The target was the endoribonuclease YoeB from Mobiluncus: MRACDVGEIIFEYSPEALKDLNTWKKQHAAKQLETIKIIQEEIVATWPETKGNYSSEDLKYELSGCVSRKIDTKNRFVYRINIEASSVYVLQCKGHYTER

The starting nanobody, numbered sequentially along its chain: QVQLVESGGGLVQTGGSLRLSCAASGRTLDIGGMGWFRQAPGKEREFVSSILWSGGPAFYANSVKGRFTISRDNAKNTVYLQMNSLKAEDTAVYYCAAQDISRIRPYRPEYYDYWGQGTQVTVSS

The predicted pose of the binder on its target:
């Protein structure tokens, strides 16, 4: 197969997620940054599995259809996928989504 | 600021092997992936291979699948490209590149923010 036919998973960060990430970078937060990298690699490795939709009535409307992965006790990696575009949109990677 | 230094290029006969290395230094925690591109004289730079941070998912151009293997030593912040069964068509300058954790798109050179100066690989008969 041609290289352009091989699945390519694209990660895009929202403005809020970039702010979160830049905070981790400024703090030299090696553990959180490494965990975020591991989460992203797991998403690629198990694509397109997310163990179902995380769309539920318990989440805020803007978080409908999002998946949450644990970075640490206080922090979550919140994203949604678009299977047709082979893309991951990261909404936040610091804090807990229920506190928004 | 990330710096990349390639090594391991050289002259080799068809069917031979070479191992390229790329050592990253500086703000390496910012790196989400690293890879290799190559450019032959008169041709555009093309994707060869890349690998994500922890040595998990790896990607290859069809022209090198089965012959080249990319690997990463996280303790050394170094990526390797093992090139086996080399052909004349593999002759090129090989560039190491790295992309930020927030800009992962393995095959597209415009998503790589840091580049090495290149190392020449020449395959002769």
């Amino acid at each position: 197969m041609r290289a352009c036919d091989v699945g390519e998973i694209i990660f895009e960060y929202s403005p809020e997620a970039l702010k979160d990430l830049n905070t981790w970078k400024k703090q030299h937060a090696a553990k959180q940054l490494e965990t975020i990298k591991i989460i992203q690699e797991e998403i690629v490795a198990t694509w397109p599995e997310t163990k179902g939709n995380y769309s539920s009535e318990d989440l805020k409307y803007e978080l409908s259809g999002c998946v949450s992965r644990k970075i640490d006790t206080k922090n979550r990696f919140v994203y949604r996928i678009n299977i047709e575009a082979s893309s991951v949109y990261v909404l936040q990677c610091k804090g807990h989504y229920t506190e928004r | 600021q990330v710096q990349l230094v390639e090594s391991g290029g050289g002259l080799v006969q068809t069917g031979g092997s070479l191992r390229l290395s790329c050592a990253a230094s500086g703000r390496t925690l910012d790196i989400g992936g690293m890879g290799w591109f190559r450019q032959a004289p008169g041709k555009e730079r093309e994707f060869v291979s890349s690998i994500l941070w922890s040595g998990g998912p790896a990607f290859y151009a069809n022209s090198v699948k089965g012959r080249f293997t990319i690997s990463r030593d996280n303790a050394k912040n170094t990526v390797y490209l093992q090139m086996n069964s080399l052909k004349a068509e593999d002759t090129a300058v090989y560039y190491c590149a790295a992309q930020d954790i927030s800009r992962i798109r393995p095959y597209r050179p415009e998503y790589y923010d840091y580049w090495g100066q290149g190392t020449q690989v020449t395959v002769s008969s």

All structures and binding effects here were computed rather than measured, and may be mistaken.

Trial 1 made D100E in the binder's CDR3, where aspartate formed a salt bridge with target K25. The mutation was predicted to weaken binding greatly, and no reliable pose emerged. Glutamate keeps the charge but is one methylene longer, so reach may matter here.

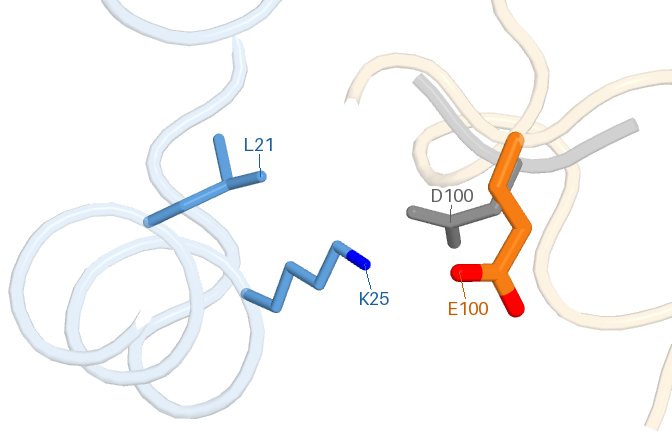
D100E near target L21 and K25, with the old side chain gray, the new one orange and target residues blue. These views use one predicted model apiece and draw its polar contacts as dashes; some don't hold up in repeat predictions, and the text doesn't count them.

Trial 2 combined L29F+S54I+S102T. In CDR1, L29 lay against target A30 and its backbone bonded to K37; S54 in CDR2 hydrogen-bonded to target E41, and S102 in CDR3 touched target Y13. For this binder, the set severely hindered predicted binding. The pose was too uncertain to blame any one mutation.

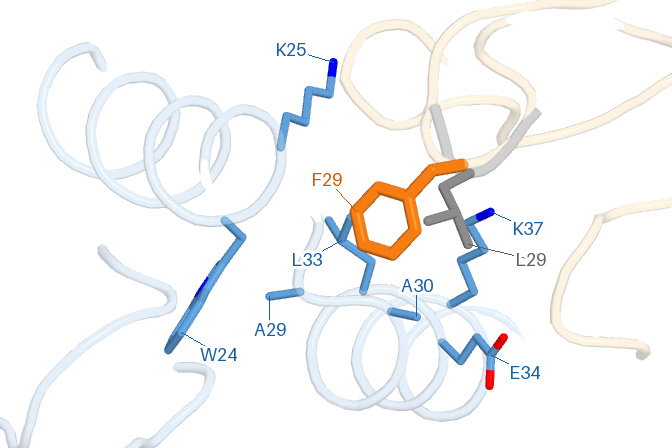
L29F overlaid on the earlier pose, near target A30, L33 and K37.

Trial 3 tested S54T+P57F+I104F. S54 bonded to target E41, P57 in CDR2 rested on target E41 and V44, and I104 in CDR3 met target F11 through packing and a backbone-to-backbone hydrogen bond. The variant came out less sticky in the model. T54 kept its bonds, F57 met target V44 and A45, and F104 reached I9 and V44. However, the backbone pairing with F11 disappeared, as did binder Y107's backbone bond to target E8, perhaps offsetting the added packing.

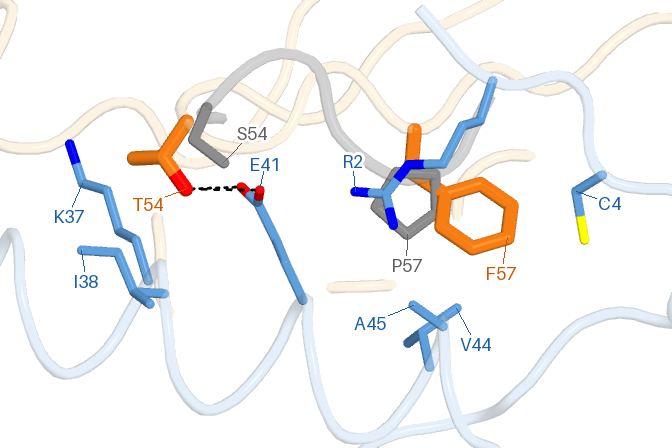
P57F and S54T near target K37, I38, E41, V44 and A45.

Trial 4 made L29M, replacing the leucine against target A30. Predicted binding was essentially unchanged, and the reference stayed. Methionine lay against target H28 and L33 and kept the backbone bond to K37, apparently trading one modest contact surface for another.

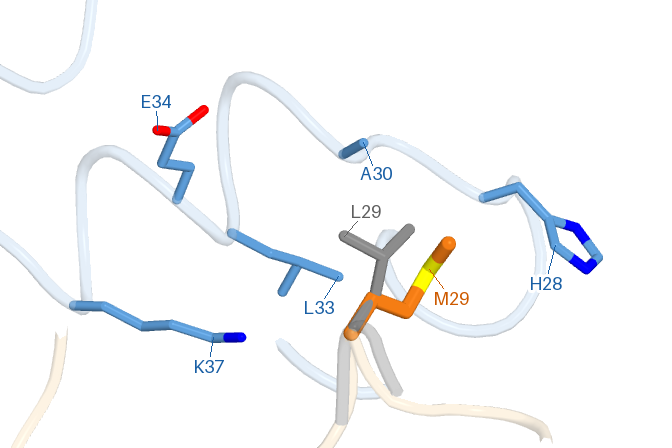
L29M near target H28, A30, L33 and K37.

Trial 5 replaced the same leucine with L29W. This was expected to hinder binding badly. Tryptophan touched the same target residues as methionine had, so the contacts did not explain the difference. A large, rigid ring may fit less easily than an aliphatic chain.

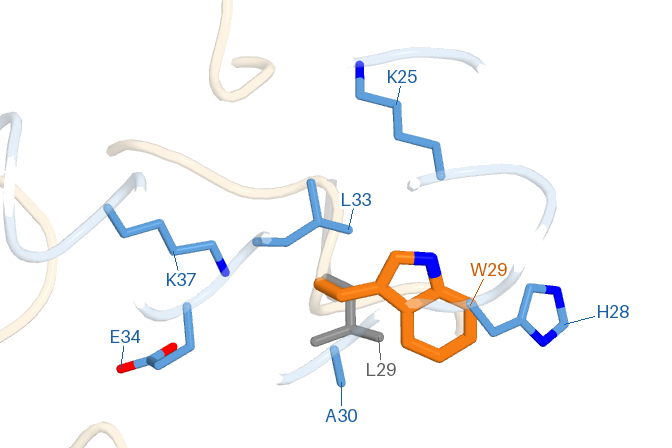
L29W near target H28, A30, L33 and K37.

Trial 6 combined L52H+P57R+I101Q. L52 and P57 in CDR2 both contacted target E41 and V44, while I101 in CDR3 nestled among target L21, I36 and K37, its backbone bonded to Q40. The modelled binder became far less sticky, with no dependable pose. Every mutation put a polar group at a nonpolar contact, plausibly costing desolvation energy without supplying a partner.

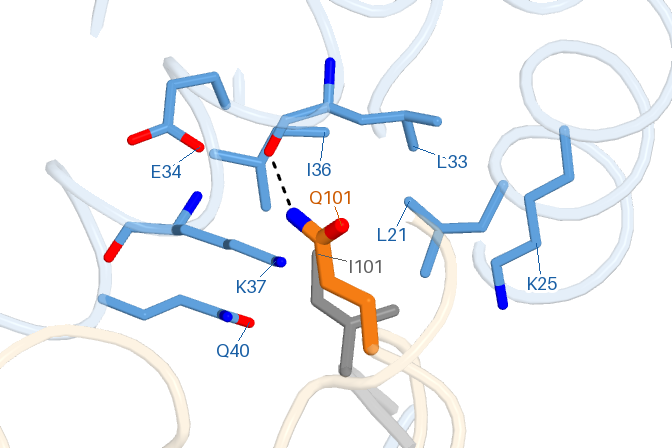
I101Q near target L21, I36, K37 and Q40.

Trial 7 tested P57Y+F59L+I101R. P57 rested on target E41 and V44, F59 in CDR2 grazed target G7 and V44, and I101 occupied the patch around target L21 and I36. Binding was predicted to weaken sharply, and the pose was unresolved. Arginine would bring positive charge into a hydrophobic site beside target K37, though its effect was not isolated.

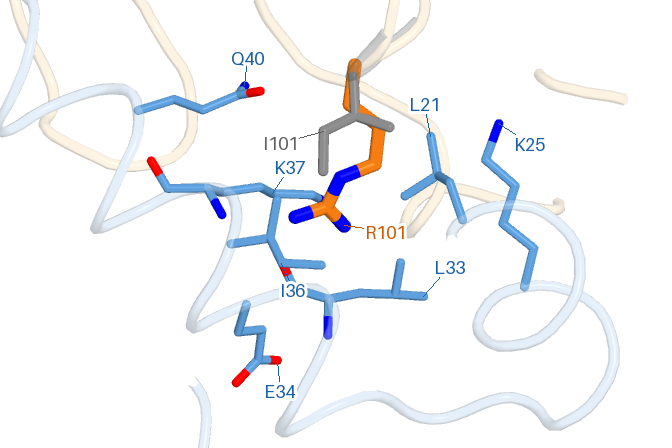
I101R overlaid on the earlier pose, near target L21, I36 and K37.

Trial 8 made P106S in CDR3, where proline leaned on target E8. The mutation was about neutral for predicted binding and was not kept. Serine hydrogen-bonded to E8 and the pose shifted. Binder W53 gained contact with target I38 and binder I101 with target L33, while I104's backbone pairing with target F11 was among the losses. These changes seemed to cancel.

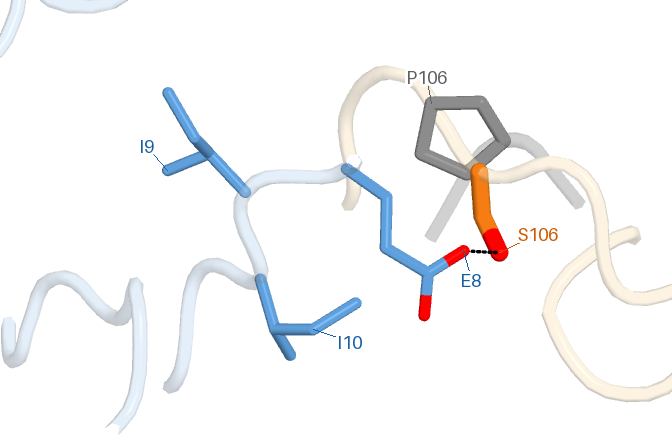
P106S near target E8, I9 and I10.

Trial 9 tested S54I alone, replacing the serine whose hydroxyl and backbone bonded to target E41. It left the binder less sticky in the model. Isoleucine contacted target E34, K37, I38 and E41 but kept only the backbone bond. Binder I101's backbone bond moved from target Q40 to Y13, and Y107 lost its bond to target E8. A branched hydrocarbon probably suited this charged surface poorly.

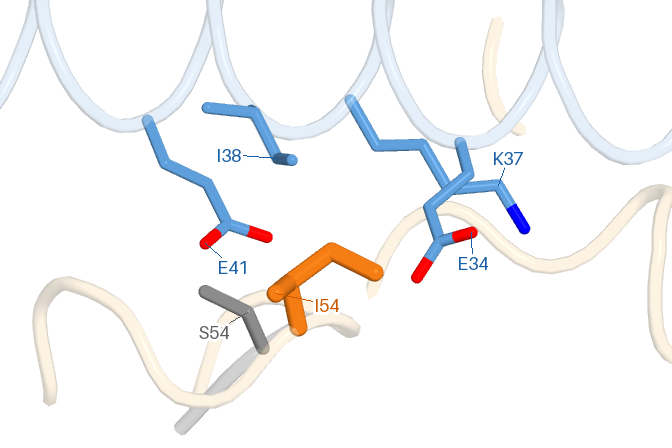
S54I near target E34, K37, I38 and E41.

Trial 10 made S102R at the serine against target Y13. The calculation predicted much weaker binding and gave no trustworthy pose. Arginine may have been too long for the space, or repelled by nearby target K25.

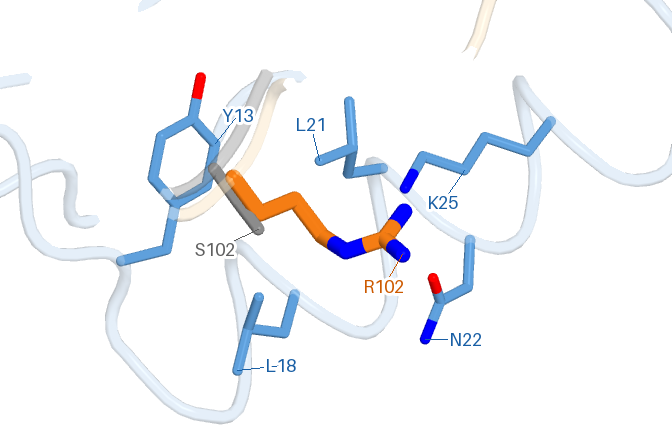
S102R overlaid on the earlier pose, near target Y13, L21 and K25.

Trial 11 combined G56D+S102G+I104V. G56 in CDR2 brushed target E41, S102 touched target Y13, and I104 paired with target F11. Together they strongly hindered predicted binding. The pose moved: D56 made no lasting contact, G102 only skimmed the target, and V104 touched F11 and V44 without the backbone pairing. Binder Y107 also left target E8. Repulsion from E41 and a looser CDR3 could both have contributed.

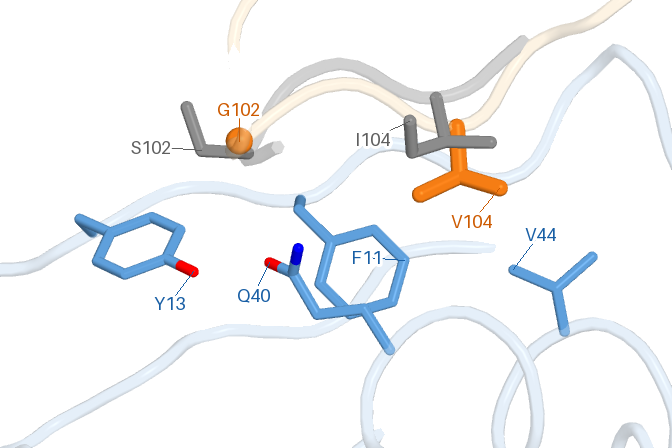
I104V and S102G near target F11, Y13, Q40 and V44, with the old binder overlaid on the new pose.

Trial 12 made L52I, at the leucine against target E41 and V44. The binder was computed to be less sticky. Isoleucine lost V44 and only grazed E41, suggesting that branching nearer the backbone drew its bulk away from the target helix.

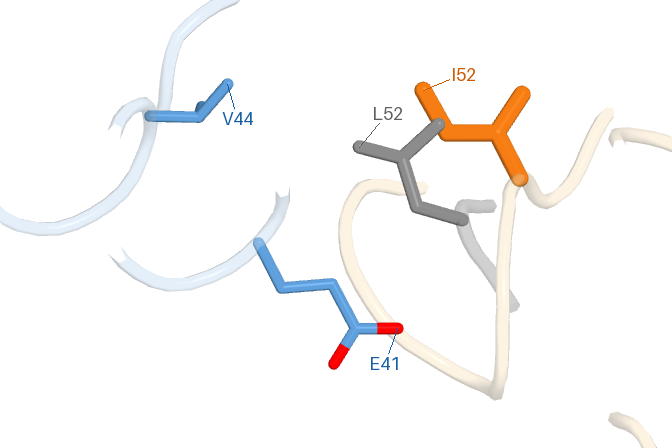
L52I near target E41 and V44.

Trial 13 changed that leucine with L52F. The mutation was predicted to strengthen binding and became the reference. Phenylalanine kept both target E41 and V44. With the partners unchanged, the likely explanation was that a broad ring covered V44 and the aliphatic stem of E41 more fully.

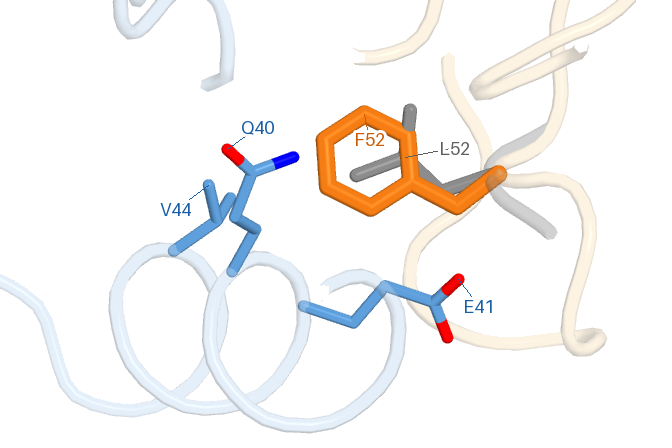
L52F near target Q40, E41 and V44.

Trial 14 added L29F+S102M+R103I to the new reference. There, L29 touched target H28 and A30, S102 met target Y13, and R103 in CDR3 brushed target F11. The combination greatly hindered predicted binding, leaving no credible pose. Crowding at binder position 29 or 102 would fit the earlier trials, but the cause remained open.

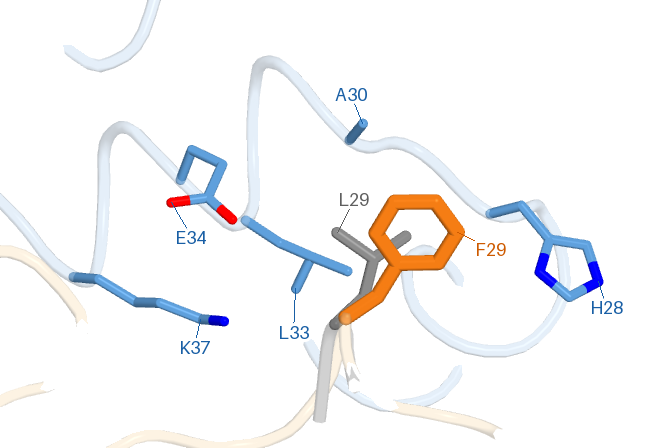
L29F overlaid on the earlier pose, near target H28, A30 and K37.

Trial 15 tested G55A+P57L+Y111N. In CDR2, G55 grazed target E41 and P57 rested on target V44 and A45; Y111 in CDR3 brushed target E12. The modelled binder became stickier, and all three mutations entered the reference. A55 lay against E41 and bonded to it through the backbone, although binder S54 lost its side-chain bond there. L57 kept A45, and N111 lightly touched target I10. A better seating of CDR2 on the helix was plausible, but no mutation could be credited alone.

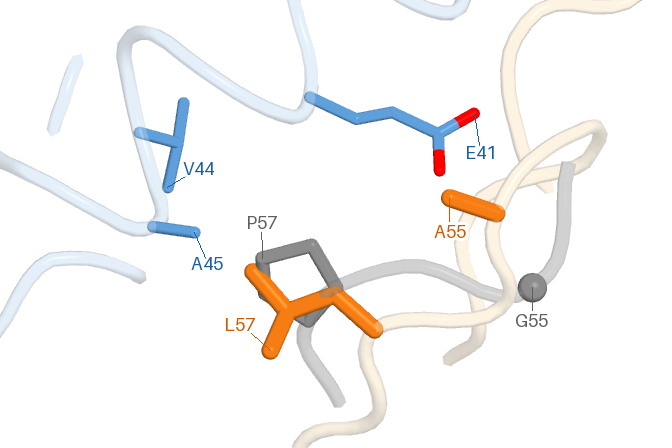
P57L and G55A near target E41, V44 and A45.

Trial 16 combined L29F+A55I+I104G. L29 touched target H28 and A30, A55 sat against target E41, and I104 paired with target F11. Binding was predicted to fall steeply, and no pose was well defined. Isoleucine may have crowded the CDR2 turn, while glycine removed the side chain facing F11. L29F, never tested alone, was also suspect.

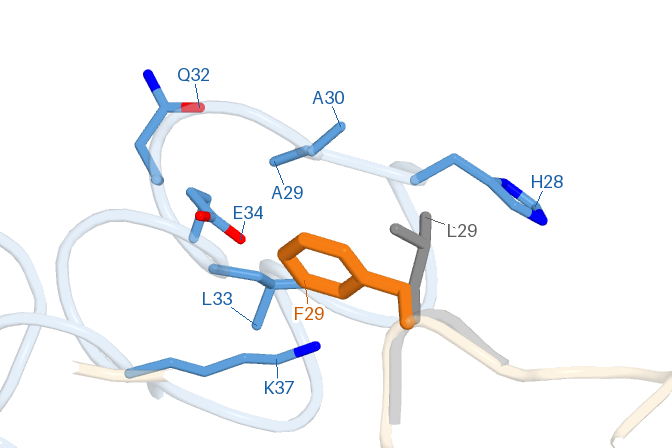
L29F overlaid on the earlier pose, near target H28, A30, L33 and K37.

The best design came from trial 15 and carried L52F+G55A+P57L+Y111N. It had a confidently modelled interface and was predicted to bind far better than the start: QVQLVESGGGLVQTGGSLRLSCAASGRTLDIGGMGWFRQAPGKEREFVSSIFWSAGLAFYANSVKGRFTISRDNAKNTVYLQMNSLKAEDTAVYYCAAQDISRIRPYRPENYDYWGQGTQVTVSS

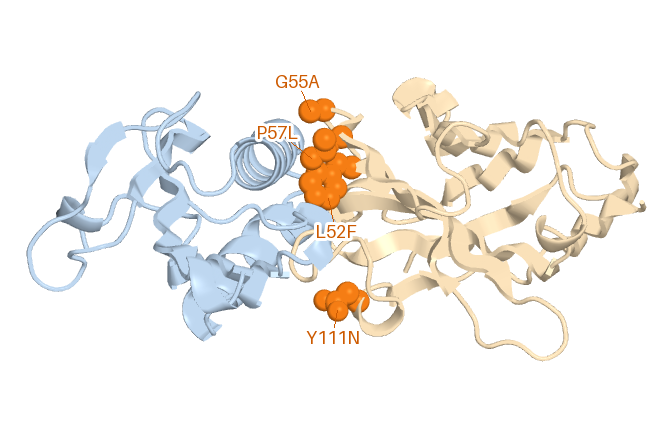
The final complex, with the target pale blue, the binder pale orange and side chains that differ from the start as orange spheres.

Overall, the predictions favored a CDR2 fitted closely to the target helix bearing E41, V44 and A45. Binder position 52 preferred phenylalanine to leucine, and leucine to isoleucine. The small residues S54, A55 and G56 offered backbone hydrogen bonds to target E41, with S54 also bonding to target E34 and L57 covering A45. In CDR1, position 29 accepted leucine or methionine, and the backbones of L29 and I31 held target K37.

In CDR3, the favored arrangement kept the short, acidic D100 at target K25, hydrophobic I101 among target L21, I36 and K37, small S102 at target Y13, and I104 along the target strand at F11. Binder R105 formed a salt bridge with target E8, and Y107 met target D5, G7 and E8, though neither was mutated. Position 106 tolerated serine.

The predictions argued against tryptophan at binder position 29, isoleucine at 52 or 54, glutamate at 100 and arginine at 102, each tested alone. Phenylalanine at 29, polar residues at 101 and replacements for I104 appeared only in unfavorable combinations, which made them weaker warnings.